The target is SsrA-binding protein from bacteria.

Target sequence: MTVKIKNRKAYRDFDIEEKFEAGISLLGPEVKSIRAGRVSLKEAYARVIDGEVWIIRMHITPYDHAGYTELNPVRRRKLLLHRHEIRRIFKKTEQAGYTLIPLELYFDDNNRVKILIGLGKGRTKFDKKQYLIEKQVEREKQRELRDWEKRR

Starting minibinder sequence: GGDDEEEEIRQYAAVIAVQRVMDGEGATVSQALDEARAALEQFRRHPELYRRVEALIREAERRKRRQPYAAWEILMEILRAFRDFLDDQ

Structure prediction before any mutation:
């Protein structure tokens, strides 16, 4: 009997256009926690960082480990995808409003953890505004750096 | 007017900053709580949200040394509270 975790809110919050199946780079205790169903996709998303795709805010509760409870349960984790998939994802996520959202987490026939990620547009007000606000903050940061450099 | 739009921008920027700290490599509960506390100051005019998040911050502070996974769950709840509020405006 294998665990399948679904992110039911993903279709409420995002218009999903494409899907990709990925592996995940996990620690042994994390795999055990997933097998016990101690994982949440509710707040998670994926992003391209330095040429790799990472899943962020996927919560994995430590199984039970008095000496190991210092792990960050929402640490980012690398997704295992082919290079051409990463390039396609990068191109699409540069477009305003596109993001990657985890849809399902499960074990395949070889007992490897797999995650289905969806590429889509956010429907919420926060998601729509986040891209614009991040660009505004970055432009102001660039202006401040130029002004500081000129004063030298 | 323009004052309301500037306040909204500061509110969004503050919540995005919390997200960035939480999403960062090697993020700690203390760093995320410091950022959440700073972000909360942008919501002083909304006492219901302010009180709710302030209480969550205090609970996460109590748990961060012995129950860091529970503290992270509270941080996720703090982020959700901020985002839900901004979505409802």
């Amino acid at each position: 009997m294998t665990v399948k975790i679904k992110n039911r809110k993903a279709y409420r919050d995002f218009d999903i256009e494409e899907k990709f199946e990925a592996g995940i780079s996990l620690l042994g205790p994390e795999v055990k926690s997933i097998r016990a169903g101690r994982v949440s996709l509710k707040e998670a998303y994926a992003r391209v960082i330095d040429g790799e795709v990472w899943i962020i805010r996927m919560h994995i509760t430590p199984y039970d480990h008095a000496g190991y409870t210092e792990l960050n349960p929402v640490r980012r984790r690398k997704l295992l995808l082919h290079r051409h998939e990463i390039r396609r994802i990068f191109k699409k996520t540069e477009q305003a409003g596109y993001t990657l959202i985890p849809l399902e987490l499960y074990f395949d026939d070889n007992n490897r953890v797999k995650i289905l990620i969806g590429l889509g547009k956010g429907r919420t007000k926060f998601d729509k505004k986040q891209y614009l606000i991040e660009k505004q903050v970055e432009r102001e940061k660039q202006r401040e750096l130029r002004d500081w450099e000129k004063r030298r | 007017g323009g004052d309301d739009e500037e306040e909204e921008i500061r509110q969004y920027a503050a919540v995005i900053a919390v997200q960035r700290v939480m999403d960062g490599e090697g993020a700690t509960v203390s760093q995320a709580l410091d950022e959440a506390r700073a972000a909360l100051e942008q919501f002083r005019r909304h006492p219901e949200l302010y009180r709710r998040v302030e209480a969550l911050i205090r609970e996460a502070e109590r748990r961060k040394r012995r129950q860091p996974y529970a503290a992270w769950e509270i941080l996720m709840e703090i982020l959700r509270a901020f985002r839900d509020f901004l979505d409802d405006q």

All structures and binding outcomes here are computed predictions, and none has been measured experimentally.

The first mutant is L79Y/Q89R. In the starting binder, L79 on helix 4 rests against target R57, and the terminal Q89 makes a backbone hydrogen bond to target K125. The mutant is a poorer predicted binder, so the starting design remains the incumbent. No reliable pose emerges. Tyrosine may be too bulky beside target R57, but either edit could be responsible.

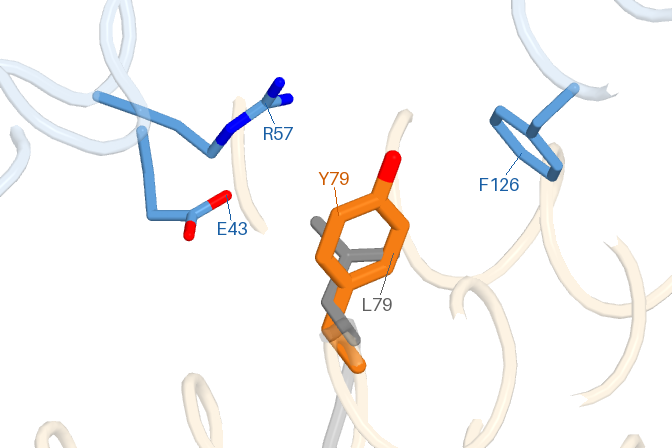
L79Y near target E43, R57 and F126, with the old side chain gray, the new one orange and target residues blue. In every panel, a dashed line is a polar contact in that particular model; a bond that most other predictions lack is treated as absent in the text.

Next is R80Q/Q89Y. Binder R80, on helix 4, forms a salt bridge with target E43 while lying near the like charge of target K42, and binder Q89 has its backbone bond to target K125. This pair gives a poorer predicted binder, whose placement is uncertain. Losing the salt bridge could matter, although the terminal edit confounds that reading.

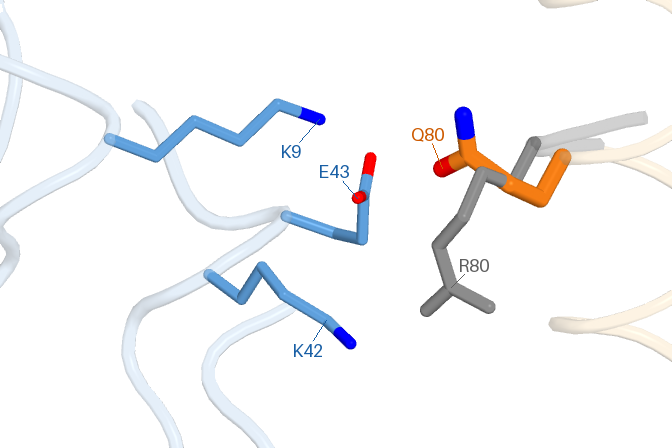
R80Q with target K9, K42 and E43.

R80D alone reverses the charge that sits by target K42 and E43. The result is a poorer predicted binder with no dependable pose. An aspartate could complement the target's lysine, but it would also turn attraction to the glutamate into repulsion, which may be the larger effect.

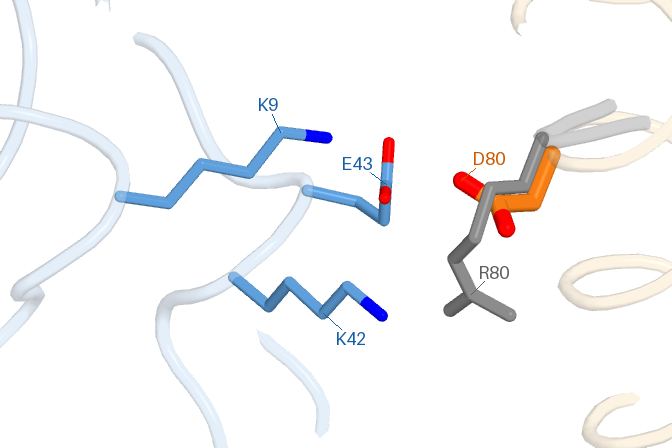
R80D beside target K9, K42 and E43.

M76E puts an acid on helix 4 where methionine lies against target E43 and R57. It is a far poorer predicted binder and cannot be placed with confidence. The likely cost is partly burying a carboxylate next to target E43, which any pairing with target R57 apparently fails to repay.

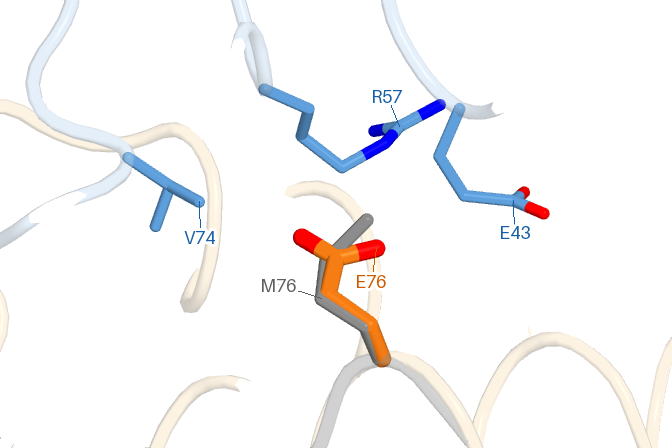
M76E laid onto the incumbent's pose, with target E43, R57 and V74.

R80S/D87N edits helix 4 twice, replacing the arginine bridged to target E43 and an aspartate that hydrogen-bonds to the backbone of target K125 and F126. This is a better predicted binder and becomes the incumbent. Binder S80 hydrogen-bonds to target E43, while binder N87 keeps the backbone bonds and adds contact with target T124. Elsewhere, binder R83 gains a salt bridge to target E43, binder Y69 reaches target P73, and binder R20 nears the like charge of target K141. Serine plausibly holds the glutamate without repelling target K42, though neither edit is isolated.

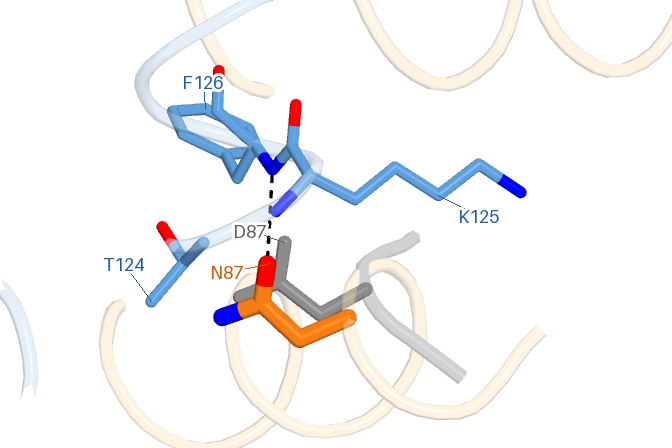
D87N with target T124, K125 and F126.

I9L/Q19M/E25Q/E73G follows. On the binder's helix 1, I9 has no consistent partner and Q19 touches target F126. Binder E25, in a loop, grazes target R76, and binder E73 on helix 4 leans on target H59. Together the edits make a better predicted binder, and all are carried forward. L9 now meets target I133, M19 stays on target F126, Q25 settles against target R76, and G73 hardly reaches target H59. Binder L79 also picks up target E43. Improved nonpolar packing along helix 1 is one possible explanation.

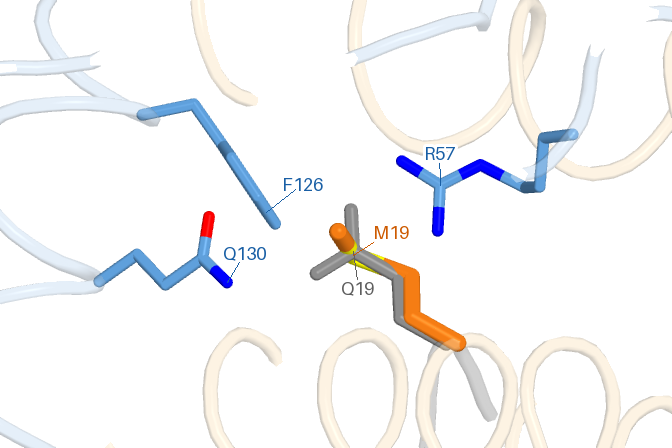
Q19M among target R57, F126 and Q130.

M19Q/S80Q substitutes glutamine for both the methionine on target F126 and the serine bonded to target E43. The mutant is a poorer predicted binder. Q19 retains target F126 and hydrogen-bonds to target Q130, but Q80 only brushes target K42 and E43. Binder Y69 loses its backbone bond to target H59, and binder L79 leaves target E43. The new polar bond seems not to offset a looser helix 4.

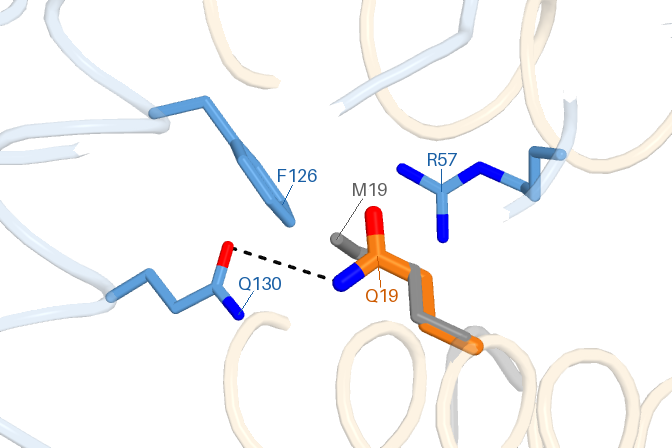
M19Q with target R57, F126 and Q130.

D23W changes a helix 1 aspartate that hydrogen-bonds to target Y45, forms a salt bridge with target R57, and nestles against both and target I56. A far poorer predicted binder results, lacking any trustworthy pose. The large, neutral indole cannot reproduce the carboxylate's interactions, which suggests that this site is a polar anchor.

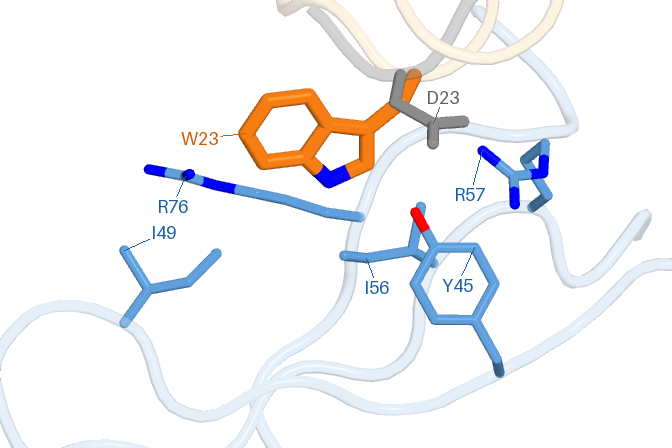
D23W among target Y45, I49, I56, R57 and R76.

M76L swaps one nonpolar side chain for another where the incumbent touches target E43, R57 and V74. It is a better predicted binder, and the edit is kept. L76 holds target E43 and R57 and trades target V74 for H59, while binder M19 gains target Q130. Leucine, branched and less flexible, may fill this spot more economically than methionine, without the charge that glutamate brought.

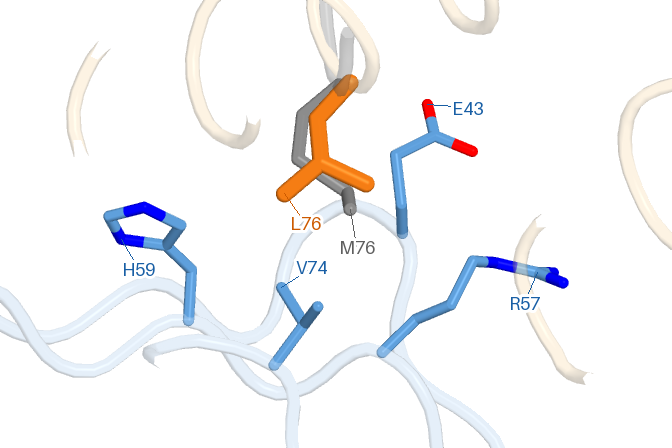
M76L with target E43, R57, H59 and V74.

In Y12F/M19Q/D23E/L76Q, the outgoing helix 1 tyrosine lies along target K125, F126, K129 and I133, and the methionine on target F126 and Q130. The aspartate engages target Y45, I56 and R57, and the leucine covers target E43, R57 and H59. The combination is a far poorer predicted binder, with no clear binding mode. A longer acid may misalign the anchor, and glutamines may weaken nonpolar packing, but the effects cannot be separated.

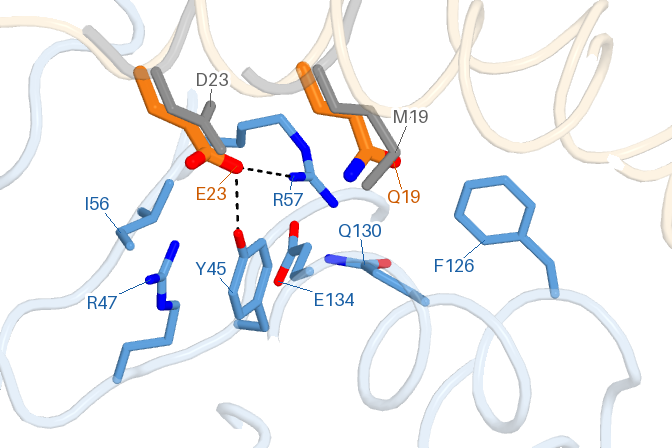
D23E and M19Q with target Y45, R47, I56, R57, F126, Q130 and E134.

G24E/R83K/D88E alters two binder residues without regular target contacts, G24 in a loop and D88 on helix 4. It also replaces binder R83, which bridges to target E43 and D127, touches target F126 and sits near the like charge of target R57. This mutant is a better predicted binder and takes over as the incumbent. K83 keeps those neighbors except for the bridge to target D127, and neither glutamate finds a steady partner. The contacts do not explain the gain.

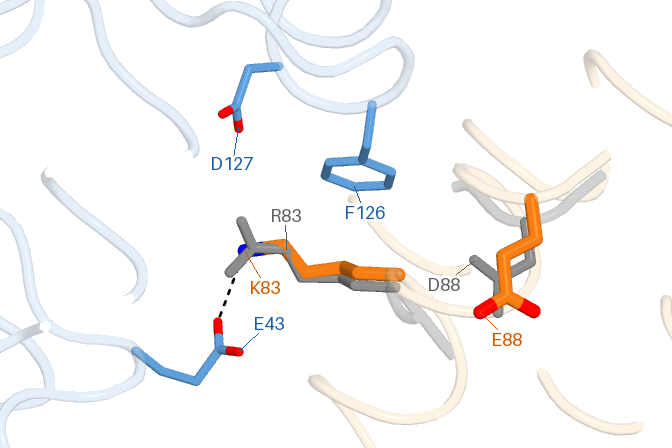
R83K and D88E with target E43, F126 and D127.

L9Y/L86N replaces a helix 1 leucine on target I133 and a helix 4 leucine on target F126. As a predicted binder it is about level with the incumbent, which stays. Y9 reaches target Q136 as well as I133, and N86 still touches target F126. Binder D84 loses a salt bridge to target K9, and binder R20 approaches the positive target K141. Small gains and losses may cancel.

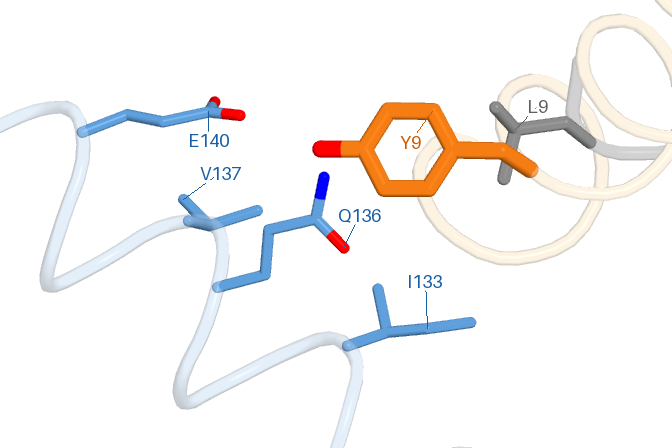
L9Y with target I133, Q136, V137 and E140.

Y12E/R20L/S80E edits the tyrosine lying on target F126, K129 and I133, a helix 1 arginine skimming target E134 and V137, and the serine bonded to target E43. It is a poorer predicted binder. E12 bridges to target K129 and still touches target F126 and I133, while L20 meets target V137. E80 bridges to target K9 and K42 but presses against the negative target E43. Binder I16 gains target F126 and binder N87 bonds to target T124, yet binder N87 and Q89 lose their hydrogen bonds to target K125. The added salt bridges perhaps cannot repay those losses, the repulsion and the missing aromatic ring.

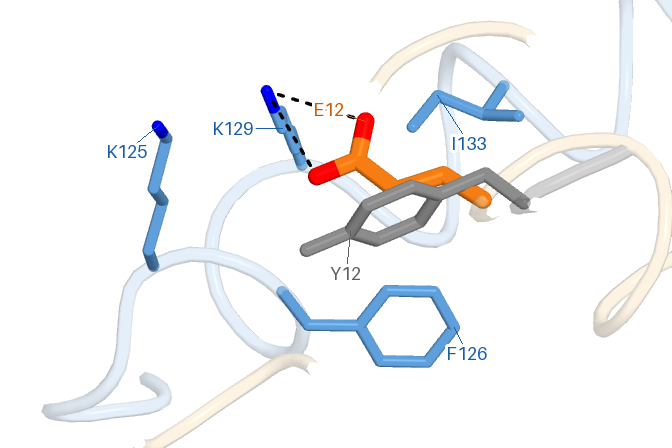
Y12E with target K125, F126, K129 and I133.

E8V/M22E/D23L/A27L spans helix 1 and the following loop. Binder E8 pairs with target K125, and binder D23 with target Y45 and R57. Binder M22 has no lasting contact, and binder A27 just reaches target N72. The edits yield a far poorer predicted binder whose pose is unresolved. Removing the D23 carboxylate is a likely contributor, given D23W, and losing the E8 salt bridge may add to it.

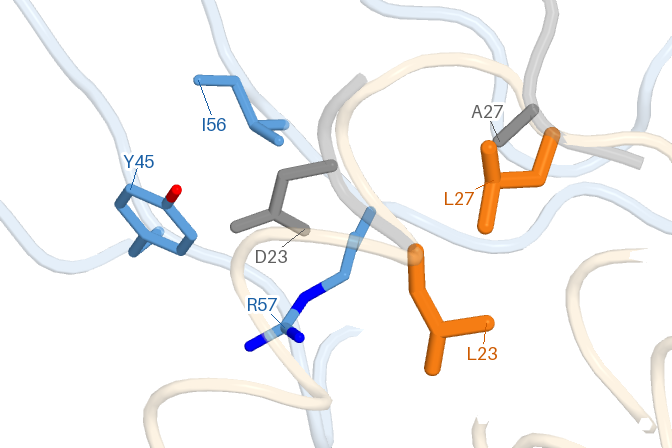
D23L and A27L with target Y45, I56 and R57.

E8D/W72M/L76Q/N87L shortens the acid paired with target K125 and changes three helix 4 residues. Of these, W72 lies on target P73 and V74, L76 on target E43, R57 and H59, and N87 along target T124 to F126. This is a far poorer predicted binder, and its contacts cannot be assigned reliably. Leucine cannot make asparagine's side-chain hydrogen bonds, and the edits at binder positions 72 and 76 probably cost nonpolar packing.

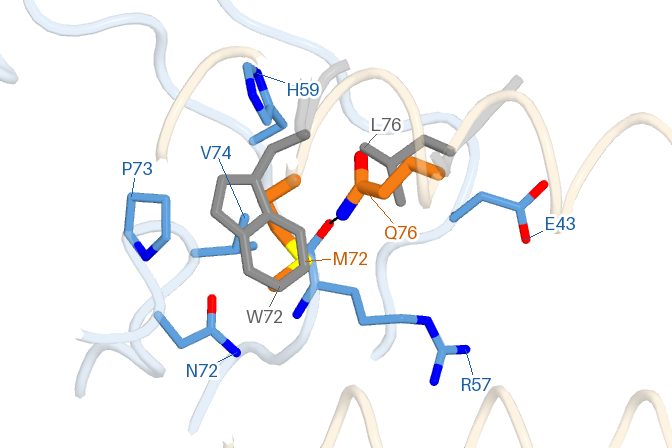
W72M and L76Q with target E43, R57, H59, N72, P73 and V74.

D23Y/L79A/N87S replaces the aspartate at target Y45, I56 and R57, the leucine against target E43 and R57, and the asparagine bonded to the backbone of target K125 and F126. The outcome is a far poorer predicted binder without a convincing pose. Target R57 stands to lose both its charge partner and some packing, which could account for much of the drop.

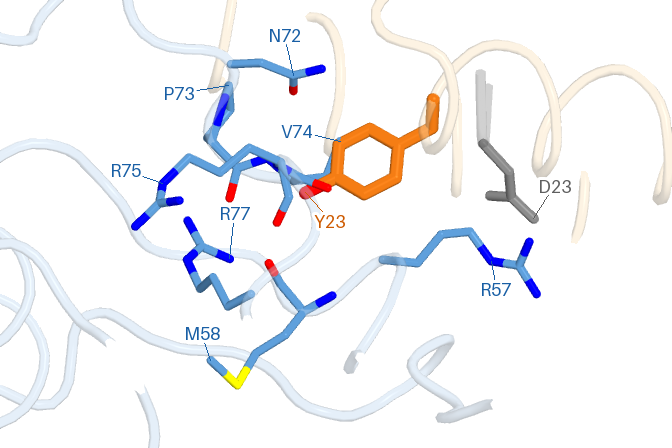
D23Y laid onto the incumbent's pose, with target R57, M58, N72, P73, V74, R75 and R77.

Y12I/K83R/N87A changes three binder residues surrounding target F126. The tyrosine also covers target K129 and I133, the lysine pairs with target E43, and the asparagine bonds to the target backbone. The mutant is a far poorer predicted binder, with no well-defined complex. Since earlier incumbents carried R83, suspicion falls more on the loss of the ring and the amide.

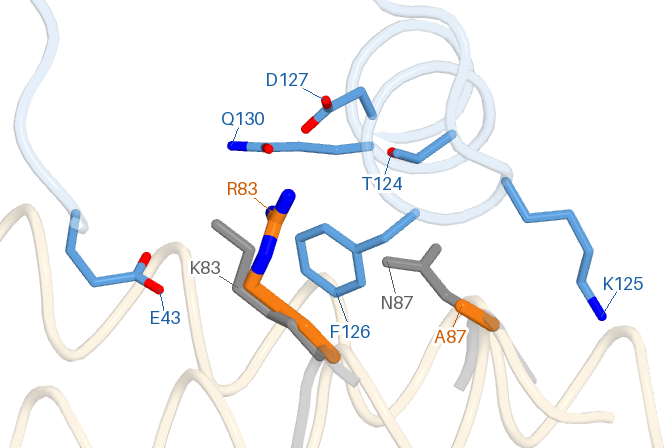
K83R and N87A laid onto the incumbent's pose, with target E43, T124, K125, F126, D127 and Q130.

D23W/L79R/S80Y puts larger side chains where aspartate engages target Y45 and R57, leucine touches target E43 and R57, and serine bonds to target E43. It makes a far poorer predicted binder, again of uncertain placement. D23W was damaging by itself and may suffice here, though a new arginine could also repel target R57.

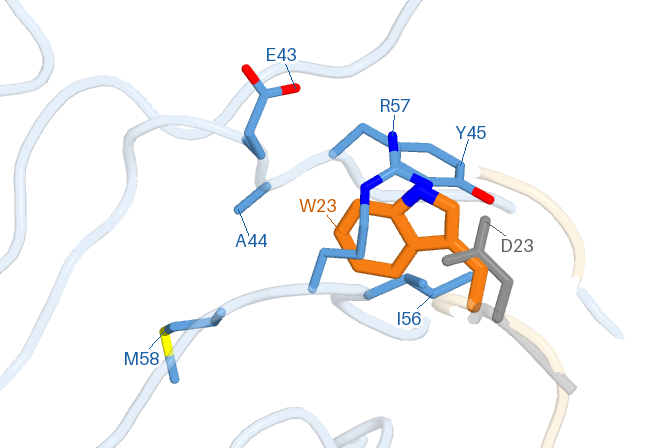
D23W laid onto the incumbent's pose, with target E43, A44, Y45, I56, R57 and M58.

The best design overall is the incumbent carrying I9L/Q19M/G24E/E25Q/E73G/M76L/R80S/R83K/D87N/D88E. It is a far better predicted binder than the start, with a confidently modelled interface.

Final sequence: GGDDEEEELRQYAAVIAVMRVMDEQGATVSQALDEARAALEQFRRHPELYRRVEALIREAERRKRRQPYAAWGILLEILSAFKDFLNEQ

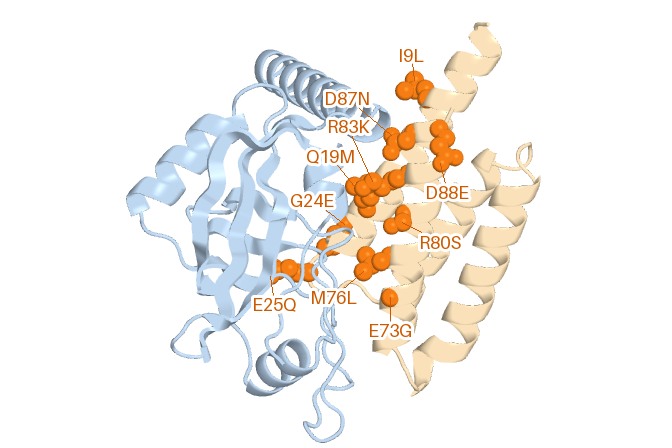
The whole final complex, with the target pale blue, the binder pale orange and side chains that differ from the start as orange spheres.

The predictions favor a binder whose helix 1 covers target F126 and I133 with largely nonpolar side chains, here L9, Y12, V15, I16 and M19. Acids flank this patch, with binder E8 pairing with target K125 and binder D23 with target Y45 and R57. Every mutant that replaces D23 is a far poorer predicted binder, though only tryptophan is tested alone.

On helix 4, the favored design lays aromatic Y69 and W72 on the target loops around P62 and P73, and L76 and L79 against target E43 and R57. Leucine at 76 is the only improvement isolated by a single edit. Further along, small, neutral S80 and positive K83 engage target E43, binder D84 pairs with target K9, and the amide of binder N87 bonds to the backbone of target K125 and F126.

The predictions argue against an acid at binder position 76 or 80 and against bulk at 23. With less certainty, because the edits come in groups, they also disfavor glutamine at 76 or 80 and replacing binder Y12, L79 or N87. Extra salt bridges do not by themselves ensure a better predicted binder.